# An antibody Fv against formylmethanofuran dehydrogenase subunit G

A tryptophan on a helical stretch of the target sits where the antibody's heavy and light chains meet, and both pack against it. The target is subunit G of tungsten-containing formylmethanofuran dehydrogenase 2, from Euryarchaeota. Every structure here is predicted, and every binding outcome is computed rather than measured.

Target sequence: MVKIVIHEERCHGCGNCVIACPVNACNSPNVWGGKGPEDGEDVVIKVVNGTVSVINEDLCEACMTCELACPVDAIEIKT

Starting design: VH: QVQLQESGPGLVKPSQTLSLTCSFSGFSSSSRYNPDGWIRQPSGKGLEWLAYIFGNGRTYYNPSLKSRLTISKDTSKNQVSLKITSVTAADTAVYFCAREAYRSLGYWGQGTLVTVSS VL: DIQMTQSTSSLSASVGDRVTITCRASQRISYFLAWYQQKPGKAVKLLIYYTSNLQSGVPSRFSGSGSGTDYTLTISSLQQEDFATYFCQQSLELPPTFGQGTKLEIK

Co-folded model of the target and the binder:
Amino acid sequence: MVKIVIHEERCHGCGNCVIACPVNACNSPNVWGGKGPEDGEDVVIKVVNGTVSVINEDLCEACMTCELACPVDAIEIKT
Amino acid sequence: QVQLQESGPGLVKPSQTLSLTCSFSGFSSSSRYNPDGWIRQPSGKGLEWLAYIFGNGRTYYNPSLKSRLTISKDTSKNQVSLKITSVTAADTAVYFCAREAYRSLGYWGQGTLVTVSS
Amino acid sequence: DIQMTQSTSSLSASVGDRVTITCRASQRISYFLAWYQQKPGKAVKLLIYYTSNLQSGVPSRFSGSGSGTDYTLTISSLQQEDFATYFCQQSLELPPTFGQGTKLEIK
């Protein structure tokens, strides 16, 4: 079971984790342009109102790439 | 250990279609969300990305060559293929296949030289 | 397209030297930067991903740093096997683009 923890107090909405997520990159063409996913796409995480939010936790494959991409340690994957 | 091996024709005449195949071994399974791709390097020159293919079949192409490129995947043979139509001498290069990991080209083949000459 | 520039095409050094190779992006790339090692007749080898993360099996004398548009690869104590060509690559946007390479030669 995968749990995605967002430390919202650290997050400033840079979007690095959203872009780095391979599920997001596969399912959202905008991610390959360095941009955020569109509404309704099958993505794991997305920036909403200035911070990252979990959209589809069940799609996460626990690769930990998002943790590596976050410069402020605002996202954590627990398995 | 993942290993990638390119297979190609060596020599292709101008205006023909160049066909390349990449065979993967050593993976027990890979995420369908890390793409496979092709990169080329003309002699003494830099690296040029050509195409990606994802496990769900989604493809992305270098826009400078897009109309001439087709990437495809045969999961039963564990192979990824690239075709380049209407080749010229400018397509002479070493061609590498690769697999992405961590948003980077984590695994590469050794490359195969393709020469376009009359 | 994001242009990647390695201002030094060739660099001479001796075994034991500390070597720094630089890479500049034409726009900010938010740490989406990888380093590769290429030797003739060998598969290209990923060294560093996400600016500073060492790929498995890569010696700890390799390190990466940078932010914004400016990134560096450092080899802390150069070894005989490190003479190769080094490429940076941005992975923020398609097409992924590479620097033209820096050839590290024995002095």

Numbering is sequential along each chain and follows no antibody scheme. The tryptophan, target Trp32, is surrounded by heavy Tyr52, Phe54, Tyr60 and Arg103 and light Leu94. The heavy chain also covers target Pro22 and Cys26, while the light chain lies across target Asn16, Ala20 and Leu68.

## CDR-L1 beside target Asn16

Light Y31F removes the hydroxyl from a tyrosine that only grazes target Asn16. The variant ranks level with the start, which remains the running best. Phenylalanine makes the same faint contact, so the hydroxyl seems to add little.

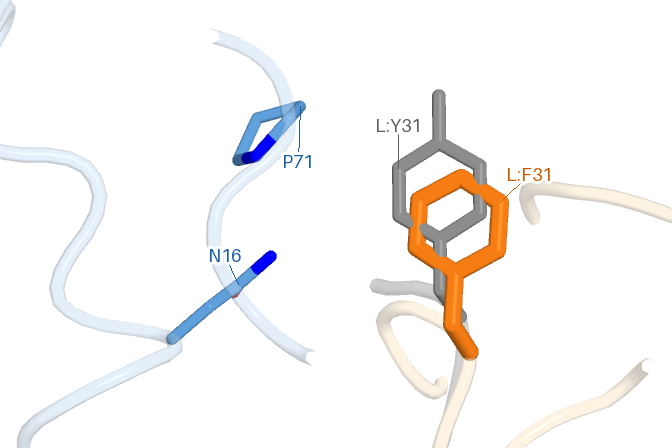
Light Y31F is shown near target Asn16 and Pro71, with the old side chain gray, the new one orange and target residues blue. The close-ups each come from a single predicted structure, whose polar contacts are dashed; the text counts only contacts that most of the models share.

Light S30D puts a negative charge in place of a serine at the edge of target Asn16. Computed binding holds steady, and the swap is dropped. Aspartate is just as peripheral, which may be why its charge hardly matters.

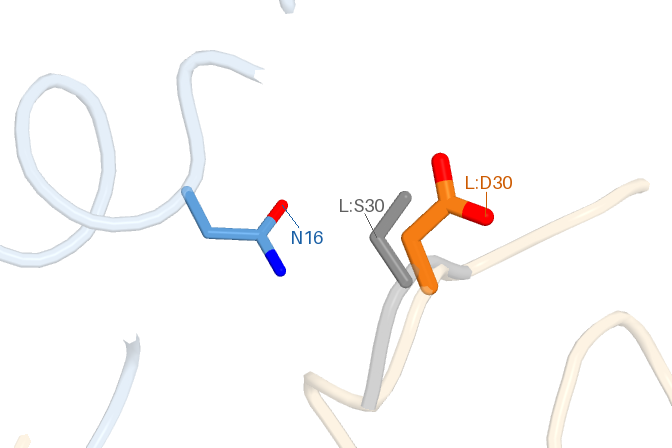
Light S30D is shown beside target Asn16.

Light Y31I exchanges the tyrosine that skims target Asn16 for a shorter, branched side chain. The result is a predicted gain, and this variant becomes the running best. Light Ile31 packs against target Asn16 and Ala69. Hydrogen bonds also appear from light Ser30 to target Asn16, light Tyr50 to target Thr65, and heavy Arg103 to the backbone of target Val31. Isoleucine probably fits between the two target helices better than an aromatic ring, letting nearby residues settle.

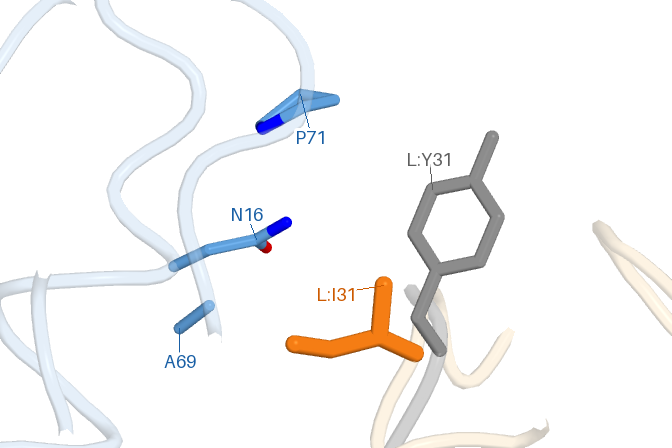
Light Y31I is shown with target Asn16, Ala69 and Pro71.

## The loops around target Trp32 and Cys26

Light P96L replaces a CDR-L3 proline that has no lasting contact with the target. Computed binding goes up, and the swap joins light Y31I in the running best. The leucine just reaches target Trp32. Heavy Arg58 gains a hydrogen bond to the backbone of target Asn27, while light Tyr50 loses its bond to target Thr65. Leucine may fill space beside the tryptophan or relax the loop, though so faint a contact explains little.

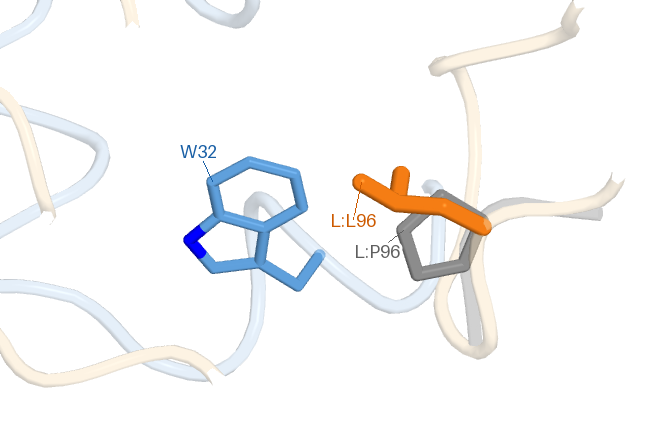
Light P96L is shown next to target Trp32.

Heavy G55I adds a side chain to a CDR-H2 glycine that makes no consistent target contact. This variant ranks higher and takes over as the running best. The isoleucine only brushes target Cys26, but heavy Asn56 now hydrogen-bonds to target Asn27, as heavy Arg58 releases that residue's backbone. The benefit may come from a shift in the loop more than from direct packing.

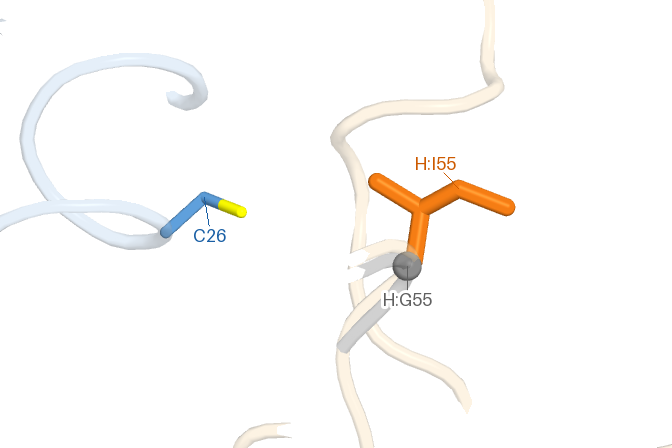
Heavy G55I is shown by target Cys26.

## CDR-H3 between target Ile19 and Trp32

Heavy R103K keeps a positive charge but changes the group that carries it. The arginine packs against target Ile19 and Trp32 and hydrogen-bonds to the backbones of target Ile19 and Val31. The swap is computed to be unfavorable and is not kept. Lysine retains the packing and the Ile19 bond but misses Val31, and light Leu94 loses its backbone bond to target Trp32. A single amine apparently cannot span two carbonyls as arginine's broad guanidinium does.

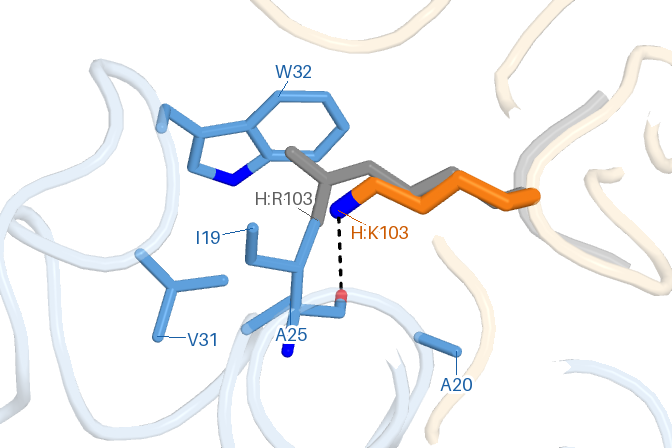
Heavy R103K is shown among target Ile19, Val31 and Trp32.

Heavy R103I trades the same bridging arginine for a branched hydrocarbon. A large predicted loss follows. Isoleucine touches target Ile19, Ala20 and Trp32, but its side chain cannot bond to the backbone. Some contacts form elsewhere, yet the bonds from heavy Asn56 to target Asn27 and light Ser30 to target Asn16 disappear. Hydrophobic packing seems a poor substitute for the polar links.

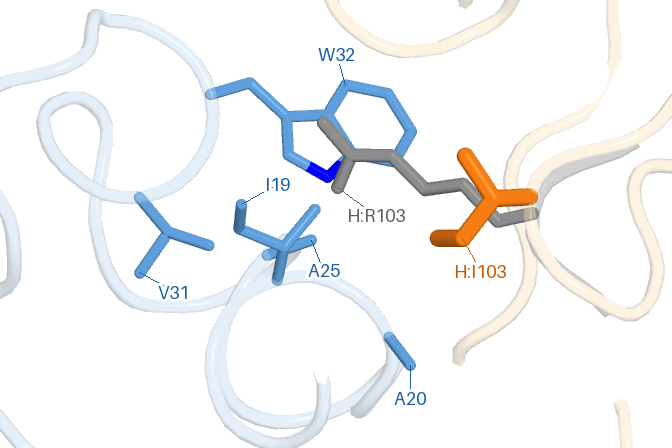
Heavy R103I is shown with target Ile19, Ala20, Val31 and Trp32.

With heavy R103V, a still smaller side chain replaces the arginine linking target Ile19 and Val31. The variant ranks lower than the running best. Valine rests against target Ile19 and Ala20 without reaching Trp32, which also loses heavy Tyr60 and picks up heavy Pro35. The missing backbone bonds are again the likely cost, but the contacts do not explain why valine suffers less than isoleucine.

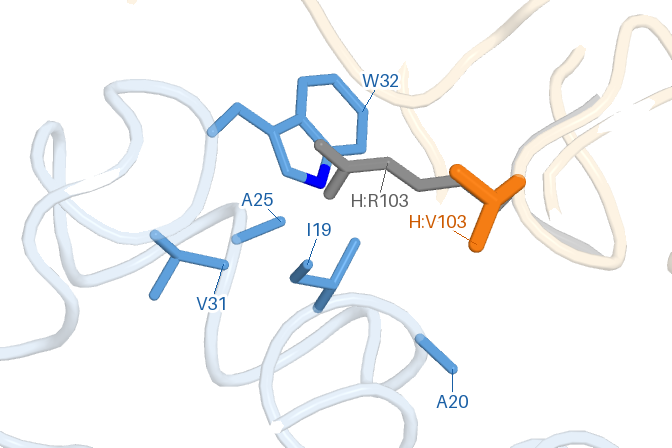
Heavy R103V is shown near target Ile19, Ala20 and Trp32.

Heavy R103L puts leucine where arginine lies along target Ile19 and Trp32. Computed binding goes down sharply, so arginine stays. Leucine contacts both residues and target Ala20 but makes neither hydrogen bond. Light Glu93 also leaves target Gly33, and light Leu94 loses its bond to target Trp32, suggesting that the arginine helps seat CDR-L3.

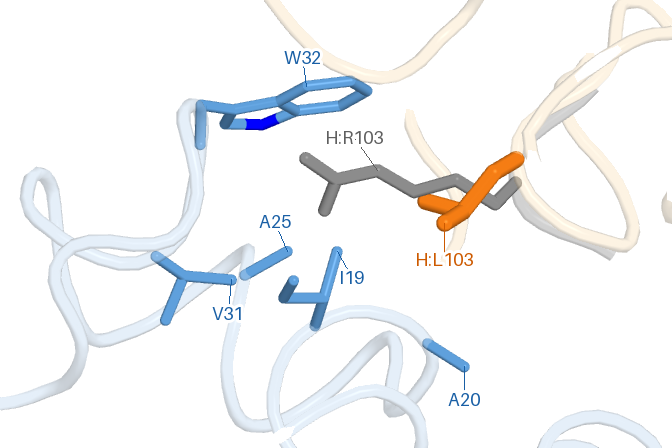
Heavy R103L is shown alongside target Ile19, Ala20 and Trp32.

## The surface from target Cys26 to Trp32

Heavy R58N shortens and neutralizes a CDR-H2 arginine that bonds to the backbone of target Cys26 and leans on target Pro29. The ranking is essentially unchanged, as is the running best. Asparagine keeps the hydrogen bond and gives up the proline contact, so neither length nor charge appears essential here.

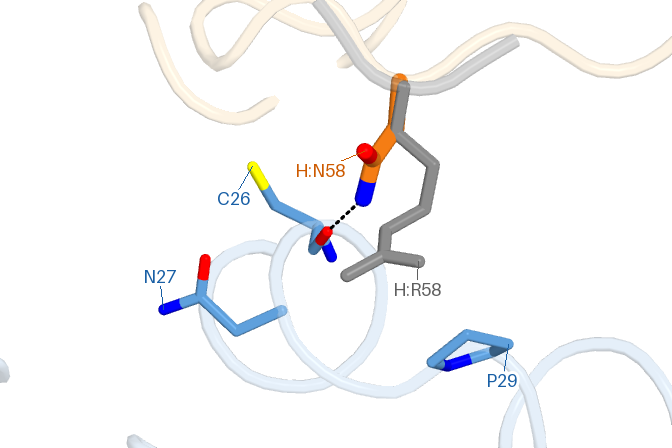
Heavy R58N is shown with target Cys26, Asn27 and Pro29.

Heavy Y52L takes away one of the aromatic rings against target Trp32. The swap is computed to be neutral and is left out. Leucine packs against the same tryptophan, suggesting that a nonpolar surface is enough.

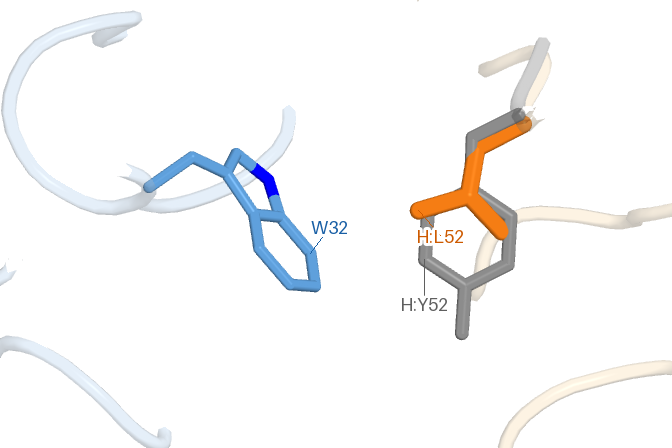
Heavy Y52L is shown against target Trp32.

Light L94V trims a leucine that both touches target Trp32 and shares a backbone hydrogen bond with it. There is no clear predicted gain or loss, and leucine is retained. Valine keeps both interactions, light Leu96 closes in on the tryptophan, and heavy Tyr102 replaces light Tyr50 against target Thr65. The bond uses only main-chain atoms, which probably helps it survive the swap.

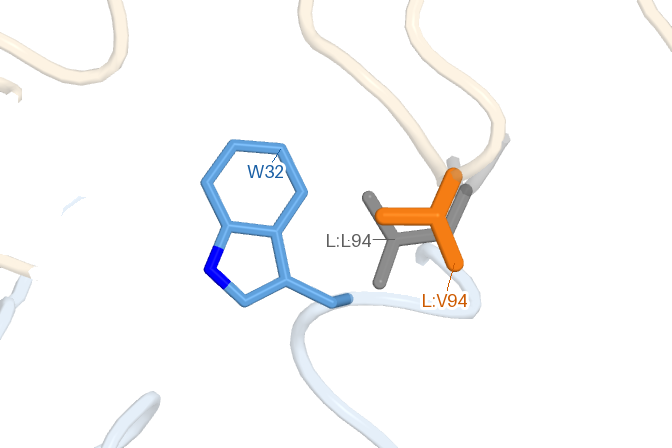
Light L94V is shown beside target Trp32.

Heavy R103G removes the whole side chain that contacts target Ile19, Val31 and Trp32. This variant ranks far lower and is set aside. Glycine has no stable hold on the target. Heavy Asn56 also loses its bond to target Asn27, and light Ser30 and Ile31 lose their contacts with target Asn16. New packing by heavy Asn34 and Tyr102 apparently cannot offset the missing anchor.

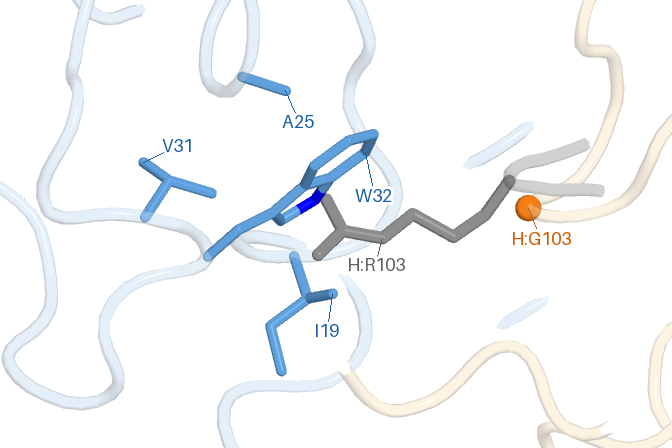
Heavy R103G is shown with target Ile19, Ala25, Val31 and Trp32.

## Light chain contacts at target Leu68 and Trp32

Light Y49T shrinks a framework tyrosine that lies against target Leu68. Computed binding stays about level, leaving the running best in place. Threonine falls short of the target, while light Tyr50 switches from packing against target Thr65 to hydrogen-bonding with it, and heavy Tyr102 packs there instead. Either the lost contact is minor or these adjustments compensate.

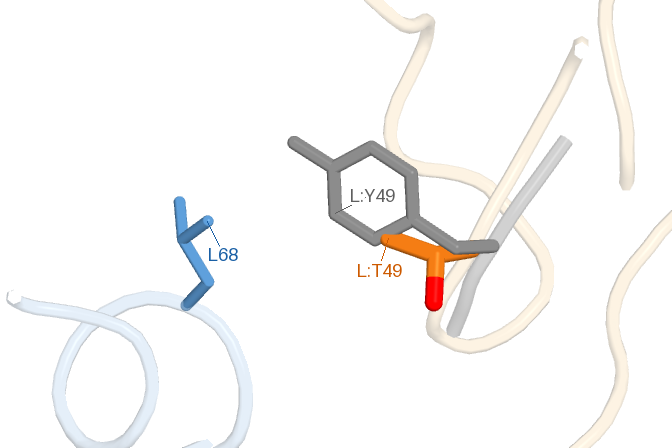
Light Y49T is shown near target Leu68.

Light L94I moves the branch point of the leucine next to target Trp32. The variant ranks alongside the running best and is not carried forward. Isoleucine preserves both the packing and the backbone bond, so the exact aliphatic shape seems unimportant.

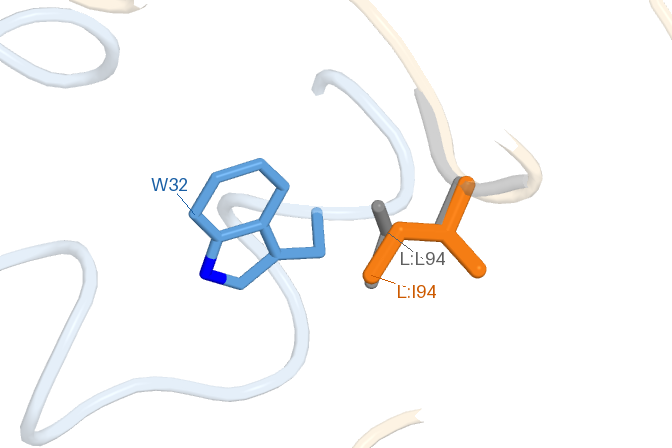
Light L94I is shown next to target Trp32.

## CDR-H1 near target Pro22

Heavy P35A replaces a proline that has no persistent target contact. The outcome is a predicted loss, and proline stays. Alanine makes no contact either, but its neighbors rearrange. Heavy Tyr33 comes off target Pro22, Val23 and Cys26, while heavy Arg32 and Asn34 bond to the backbone of target Pro22, and heavy Arg32 packs against target Glu61. The rigid proline probably holds the loop in a shape that presents the tyrosine.

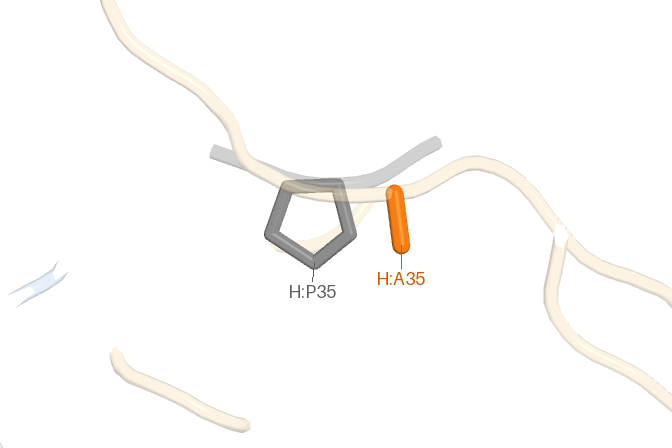
Heavy P35A is shown with no target residue close enough to draw.

## The whole interface

The best design overall carries light Y31I/P96L and heavy G55I, which together give a large predicted gain over the start. Its interface is modelled with confidence.

Final design: VH: QVQLQESGPGLVKPSQTLSLTCSFSGFSSSSRYNPDGWIRQPSGKGLEWLAYIFINGRTYYNPSLKSRLTISKDTSKNQVSLKITSVTAADTAVYFCAREAYRSLGYWGQGTLVTVSS VL: DIQMTQSTSSLSASVGDRVTITCRASQRISIFLAWYQQKPGKAVKLLIYYTSNLQSGVPSRFSGSGSGTDYTLTISSLQQEDFATYFCQQSLELPLTFGQGTKLEIK

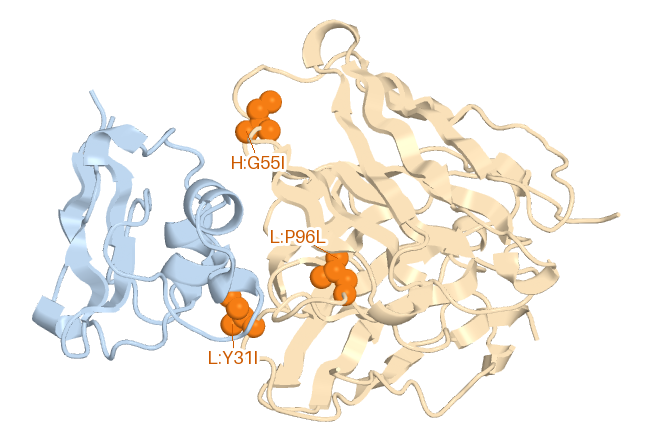
The final complex is shown with the target pale blue, the binder pale orange and the side chains that differ from the start as orange spheres.

The predictions favor arginine at heavy 103, where it bridges the backbones of target Ile19 and Val31, and a nonpolar enclosure for target Trp32. Within that enclosure, heavy 52 accepts tyrosine or leucine, and light 94 accepts leucine, valine or isoleucine. Heavy Tyr33 and Phe54 and light Phe32 and Tyr50 supply broad aromatic packing, though no swap tests them directly.

Around this core, computed binding is better with isoleucine than with an aromatic ring at light 31, and it benefits from leucine at light 96 and isoleucine at heavy 55. Light 30, light 49 and heavy 58 each tolerate the one alternative tried. The changes to avoid, by prediction, are lysine, aliphatic residues or glycine at heavy 103, and alanine in place of heavy Pro35, which appears to support the interface by shaping its loop.